# Side-chain recognition between a minibinder and a PAS domain protein

The target is a PAS domain-containing protein from an unclassified Candidatus Riflebacteria bacterium, and the sequence used may cover just one of its domains. The site spans a face of β-sheet, the adjoining loops and a helix near the N-terminus.

Target sequence: MNNSQLAALAGSMDLLKKIHETTQDVYWAIDKTGFFVFVSASVYQQRGYTPEEVMAMPALNSIYEADRSCAEEIFARGLAIIDKGLTRLPAGHVCLRQSHKNGGYVWTDVVSEFFFDEDREFMFVLGMSRNIDALVAAEQEIVRLREELQQKQI

Starting minibinder, 66 residues: SVDEEIFLKLAKELIEIVEHFKKYFDLNDPKQKKELEKIIEKLIEMFAYRYGFSDEQVEILRKILL

The two are predicted to dock like this:
């Protein structure tokens, strides 16, 4: 296989990976009732729940129990930005575990934005959640291998 | 910029999301229509940031959705 063929193959593999990743992202919105008003169909592949099931539960139930206090703190921080007189929240993301229907969880990278009406009252949070289980597993394996290397050198 | 095939797929997804949001707004009310437009602009921004859309791709989405 020549260099031109290798570059074309790598380009095709990158495109397929990007297409796969975009079909895995979950898009959602949470309103002031604390429920999802929209969840994309990809949530089924990501978390095992249908959109209807996710929308029927409090949004906090989508967060793995151990991470719920962190999620509440992030939400409170997002609400507090308007009290600081800012006209726009900076783009930001956070890693949280979200509940899976099988009883476990999925590590997600969550990007979100808070919306306020003309009276500065909270309307909803828009968000995108990407599965990062593979990233987390790779990072854990790197730590394990470094620890083994250090033990062998002692 | 994002490859044309990926951009078209993401644009279709974004259009579907916007159609879903329209169900929550009375588009005959100018105030609610303006609020929906703010949501659409933010969705375009989020997708552009997440997937690396060019300024031209963003403008195409703005013309389609706004």

All structures here are computed, and every effect on binding is a judgment drawn from a prediction model's rating of the interface, not a measurement. The starting design cannot be placed on the target with confidence. Each variant is built on, and compared with, the best design so far, called the baseline. Mutations always refer to the binder.

## Helix 1 and the target's aromatic residues

The first variant, H20F+Y49E, outperforms the starting design in silico and becomes the baseline. The binder now has a defined pose, in which its F20, in helix 1, rests against target V37 and F38. Phenylalanine plausibly suits this nonpolar patch better than the more polar histidine. Binder E49, in helix 2, has no consistent partner at this stage, but the mutations arrive together and neither can be credited alone.

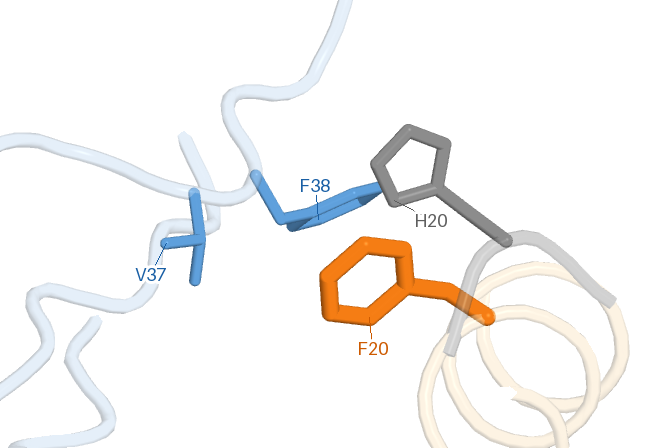
H20F beside target V37 and F38, with the old side chain in gray, the new one in orange and target residues in blue. Each close-up shows one of several predicted models, with close polar atoms joined by dashes; the text counts only contacts that most of the models share.

L10F+I17V leaves the modelled interaction about as strong as before, and the baseline stands. In helix 1, position 10 gives up its contact with target T22, while the shorter V17 keeps target F38 but no longer reaches Y27. Binder I6 also parts from target K18 and I19. The contacts do not explain why these losses cost so little.

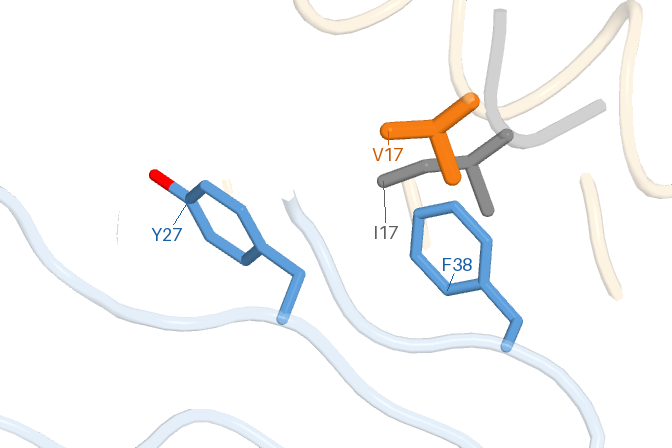
I17V with target Y27 and F38.

F47I is inferior by the score and is dropped. Binder F47, in helix 2, lies against target Y27 and M128; with isoleucine there, the complex has no reliable arrangement. The replacement is still hydrophobic, which suggests that the size and flat shape of the ring matter.

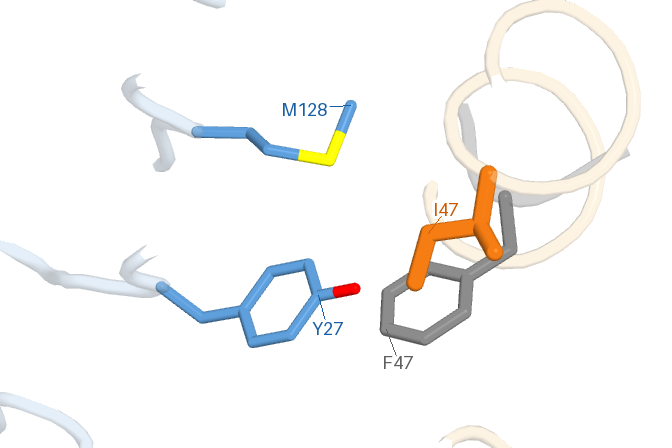
F47I with target Y27 and M128.

With K9R, the prediction is essentially unchanged, so lysine stays. Binder K9 leans on target T23, whereas arginine only grazes I19 and T23, and binder Y51 loses its packing against target D25. The swap preserves the positive charge and finds no acidic partner, which may be why it offers nothing.

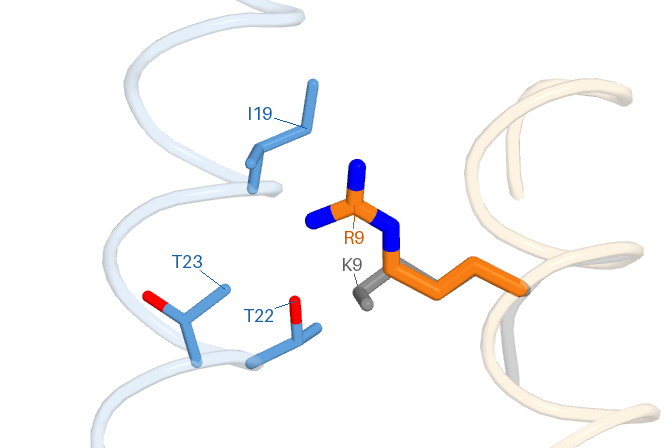
K9R near target I19, T22 and T23.

F20W performs on a par with the baseline in silico and is not adopted. Tryptophan maintains the contact with target F38 but loses the one with V37. The patch seems to tolerate a larger aromatic ring without rewarding it.

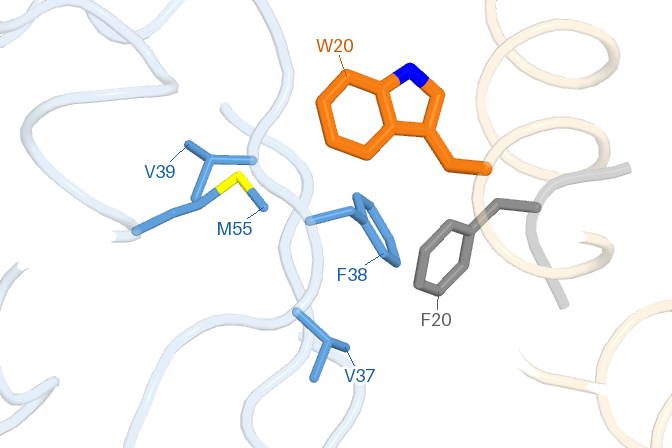
F20W with target V37, F38, V39 and M55.

## The sheet face and the surroundings of target Y27

M46H brings a predicted loss and is set aside. Binder M46, in helix 2, sits on target L126 and M128, and with histidine the model no longer settles on a pose. A flexible, nonpolar chain can mould itself to such neighbours, while a rigid, polar ring probably cannot.

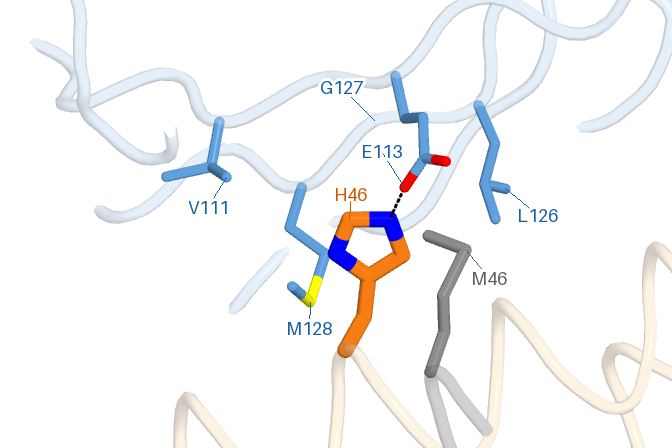
M46H among target V111, E113, L126, G127 and M128.

The variant I17R+I39L underperforms in silico, leaving the baseline in place. Binder I17 had touched target Y27 and F38, and binder I39, in helix 2, had touched target F115 and F124. The variant's placement is uncertain. Putting a charge into an aromatic patch is the more drastic change, so I17R is the likelier cause, though it is not tested alone.

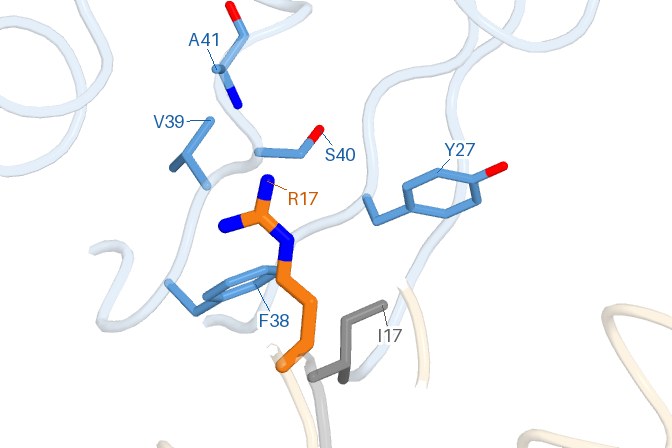
I17R, laid onto the earlier design's pose, near target Y27, F38, V39, S40 and A41.

With E13D the modelled interaction gets stronger, and this variant becomes the baseline. Binder E13, in helix 1, only brushes target Y27. Aspartate, one methylene shorter, both nestles against that tyrosine and forms a hydrogen bond with it. Salt bridges also appear in helix 2, from binder K42 to target E113 and from binder R50 to target D109. The shorter side chain may let the whole binder seat more closely.

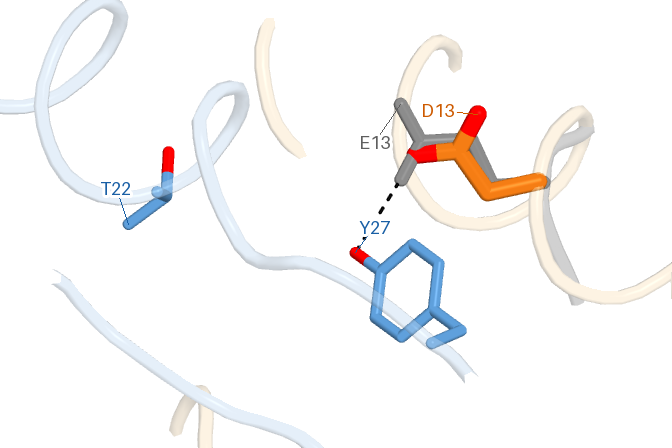
E13D with target T22 and Y27.

L10V+L43F is inferior by the score and is not kept. Position 10 skims target T22 and Y27 with either side chain. In helix 2, F43 adds target F115 to leucine's contact with L126. Elsewhere, binder V2 gains target L15 and binder F21 gains target A29, but binder I6 leaves target I19, and binder R50 loses its hydrogen bond to the backbone of target D109. The bulkier ring may shift the binder, although the two mutations cannot be separated.

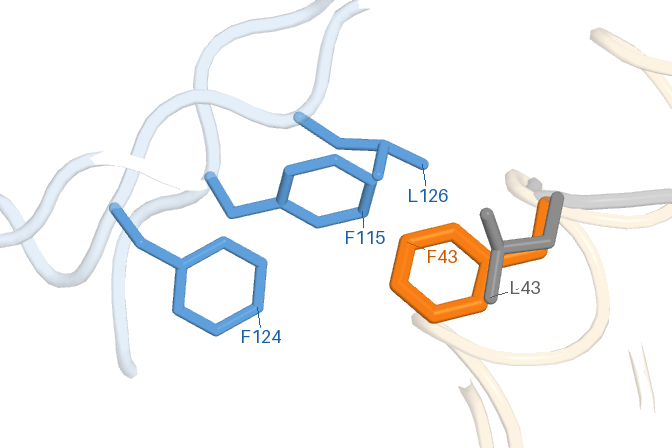
L43F with target F115, F124 and L126.

For I6Y+M46R the predicted loss is large, and the baseline holds. Binder I6, early in helix 1, had fitted against target L15, K18 and I19, and binder M46 against target E113, L126 and M128. No trustworthy pose remains. Arginine might seem a match for E113, but it also brings a charge to two nonpolar residues. That reading agrees with M46H, though the larger tyrosine at position 6 may contribute.

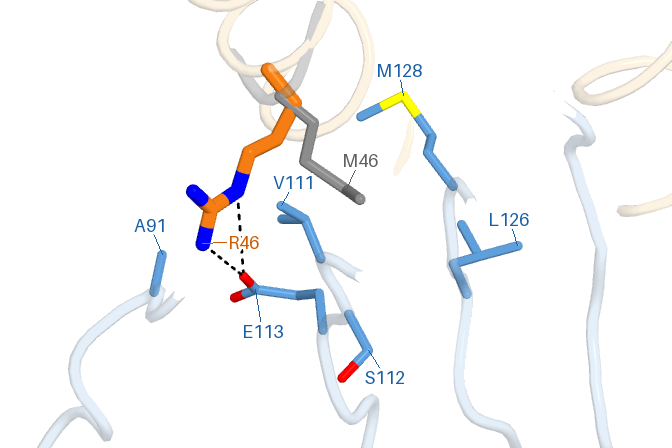
M46R among target A91, V111, S112, E113, L126 and M128.

Y51G weakens the modelled interaction and is discarded. Binder Y51, in helix 2, lies against target T22 and hydrogen-bonds to D25 and Y27; glycine keeps none of this. Binder D13, I39 and M46 also lose packing against target Y27, F124 and E113, respectively. New contacts from binder V2 and L10 do not compensate. Tyrosine appears useful for combining a broad ring with a hydroxyl, and glycine may also loosen the helix.

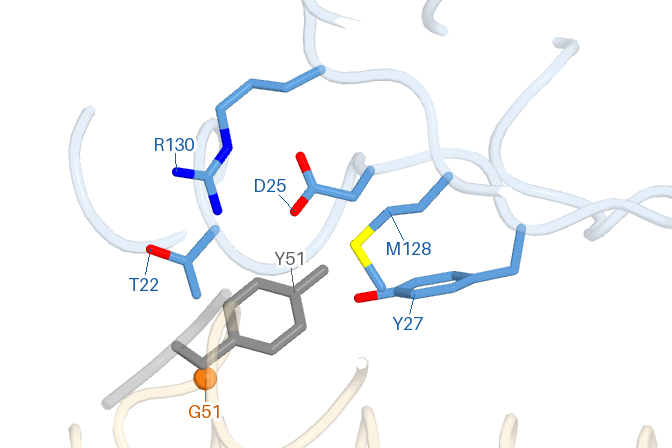
Y51G near target T22, D25, Y27, M128 and R130.

I39F+M46Q falls far below the baseline in silico and is abandoned. The binder's I39 had covered target F115 and F124, and its M46 target E113, L126 and M128, but the variant cannot be positioned reliably. Glutamine is close to methionine in size, so its polarity is a plausible problem, as with histidine and arginine. Crowding by F39 could also play a part.

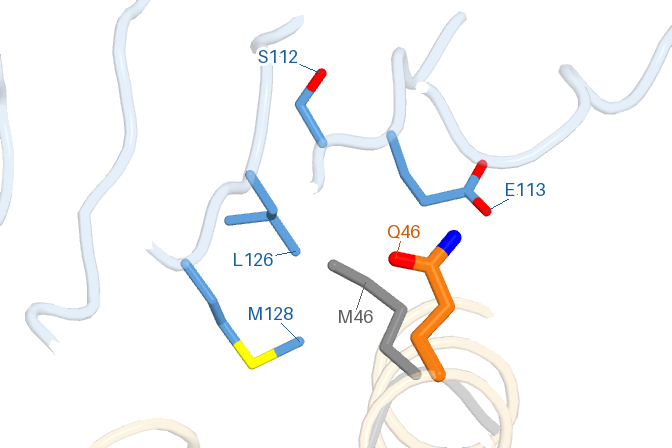
M46Q, laid onto the earlier design's pose, with target S112, E113, L126 and M128.

## Contacts along both binder helices

K42M yields a predicted gain and is carried forward. Binder K42 had rested on target E113 and F115, forming a salt bridge with the glutamate. Methionine gives up that bridge, keeps both packing contacts and adds target R88. Binder Y24 also gains target F124, and binder E35 is no longer close to the like charge of target E118. An exposed salt bridge may be worth less here than nonpolar cover for F115, and removing a positive charge may ease the approach to R88.

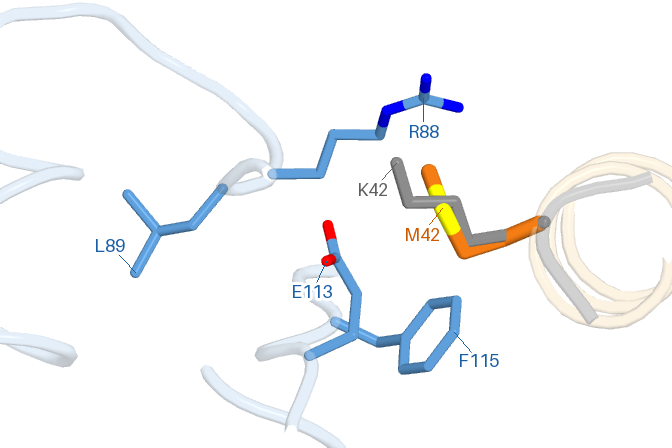
K42M with target R88, L89, E113 and F115.

The modelled interaction gets much weaker with L10S+D13Y, and the pair is dropped. Binder L10 had been in contact with target T22, and binder D13 with target Y27; afterwards the pose is undefined. Serine removes nonpolar surface, while tyrosine adds bulk where shortening had helped. Either could be responsible.

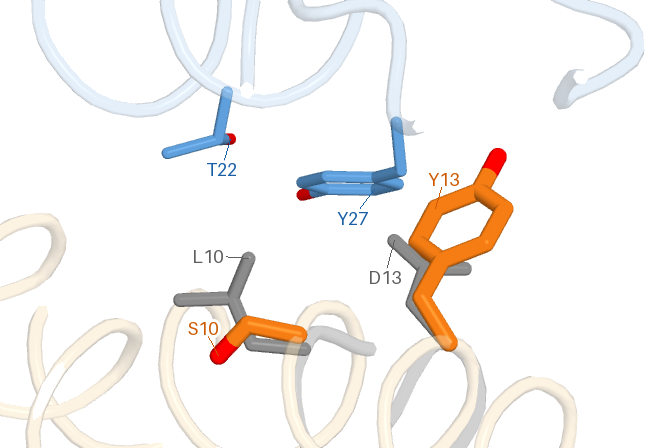
D13Y and L10S, laid onto the earlier design's pose, with target T22 and Y27.

D13N is superior by the score and sets a new baseline. Aspartate in the preceding baseline and asparagine in this one both simply lie against target Y27, so the contacts do not account for the gain. One possibility is that the amide preserves the compact shape while avoiding the cost of shielding a charge from water.

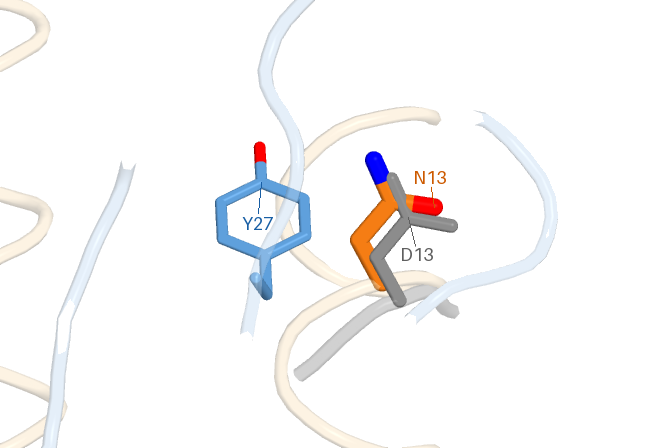
D13N beside target Y27.

F47M underperforms by a wide margin in silico, so phenylalanine stays. The ring's contacts with target Y27 and M128 give way to an unresolved pose. Both branched isoleucine and flexible methionine have now fallen short, strengthening the inference that this position needs an aromatic face.

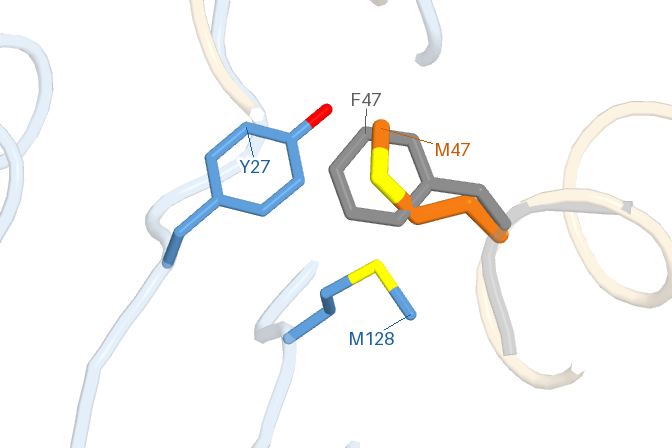
F47M with target Y27 and M128.

## Helix 2 and the target's acidic loop

F20L+E35I produces a large predicted loss and is not retained. Leucine at position 20 holds target F38 but loses V37. Binder E35, in helix 2, had pressed against target D117 despite their like charges; isoleucine meets target M123 instead. Binder F21 and Y24 pick up target F38 and V37, respectively, while binder M46 loses target S112 and binder R50 loses its hydrogen bond to the backbone of target D109. Since F20W gave up V37 without penalty, that contact alone is an unlikely explanation. A wider shift of the binder may be the cause, and neither mutation is isolated.

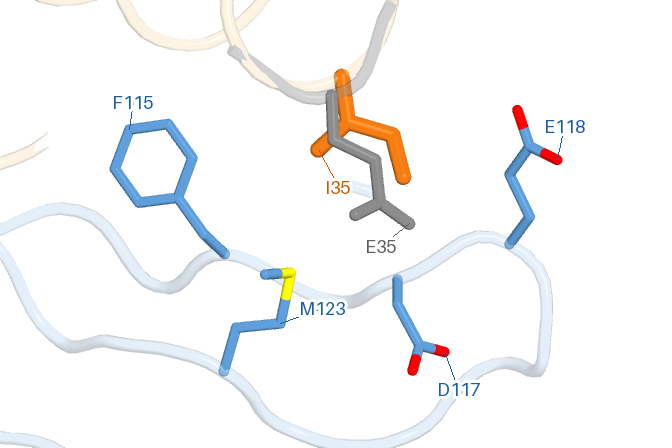
E35I with target F115, D117, E118 and M123.

K38R+I39L outperforms the baseline in silico and replaces it. Binder R38, in helix 2, retains lysine's contact with target F115 and adds a hydrogen bond to the backbone of F116, a role suited to its long reach and guanidinium group. Binder L39 stays on target F115 and exchanges F124 for L126. Binder E35 trades one like-charged neighbour, target D117, for another, E118. The credit cannot be divided, but leucine is evidently acceptable here, which points further to arginine as the problem in I17R+I39L.

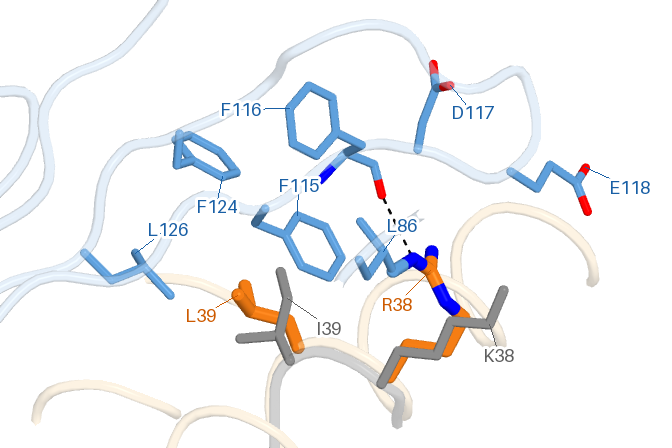
K38R and I39L with target L86, F115, F116, D117, E118, F124 and L126.

K34R makes no appreciable difference to the score and is not taken up. Binder K34, in helix 2, has no lasting contact with the target, while arginine forms a salt bridge with target E118. Such a pair on an exposed loop competes with water and may add little.

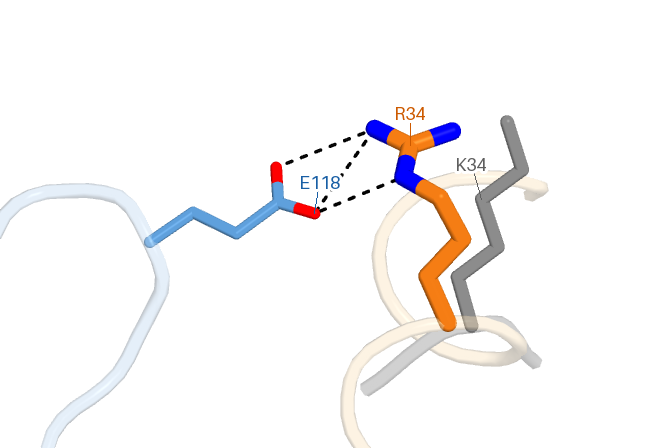
K34R with target E118.

## The complete interface

The best design overall is the baseline reached with K38R+I39L. Relative to the start it carries E13N+H20F+K38R+I39L+K42M+Y49E. It is far superior by the score and its interface is predicted with confidence, although whether it really binds is unknown.

Final sequence: SVDEEIFLKLAKNLIEIVEFFKKYFDLNDPKQKKELERLIEMLIEMFAERYGFSDEQVEILRKILL

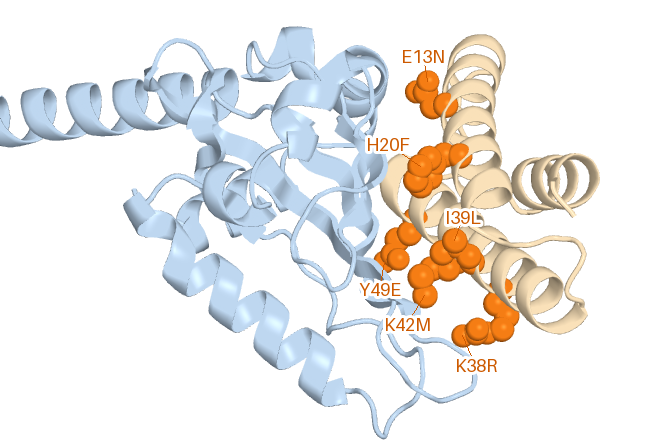
The whole final complex, with the target in pale blue, the binder in pale orange and side chains that differ from the start as orange spheres.

The predictions favor a nonpolar core on the target's sheet. The best-supported binder positions are 47, with phenylalanine against target Y27 and M128; 46, with methionine over target L126 and M128; and 51, with tyrosine hydrogen-bonded to target D25 and Y27. Methionine is preferred to lysine at 42, beside target F115, and leucines at 39 and 43 extend the core. In helix 1, the model favors a short, neutral amide at 13 and accepts either aromatic ring tried at 20, next to target F38. An aliphatic residue appears to suit 17.

Polar contacts border this core in the final model. Binder R38 bonds to the backbone of target F116, and salt bridges join binder R50 to target D25 and D109, binder E49 to target R88, and binder K31 to target D119. None of these is tested in isolation.

The predictions argue against replacing the ring at 47 with an aliphatic chain or removing the side chain at 51. They also disfavor polar or charged residues at 46 and, on evidence from paired mutations only, a charge at 17 or bulk at 13. An extra salt bridge at the rim is not in itself a predicted gain: this target appears to reward well-fitted nonpolar and aromatic side chains more.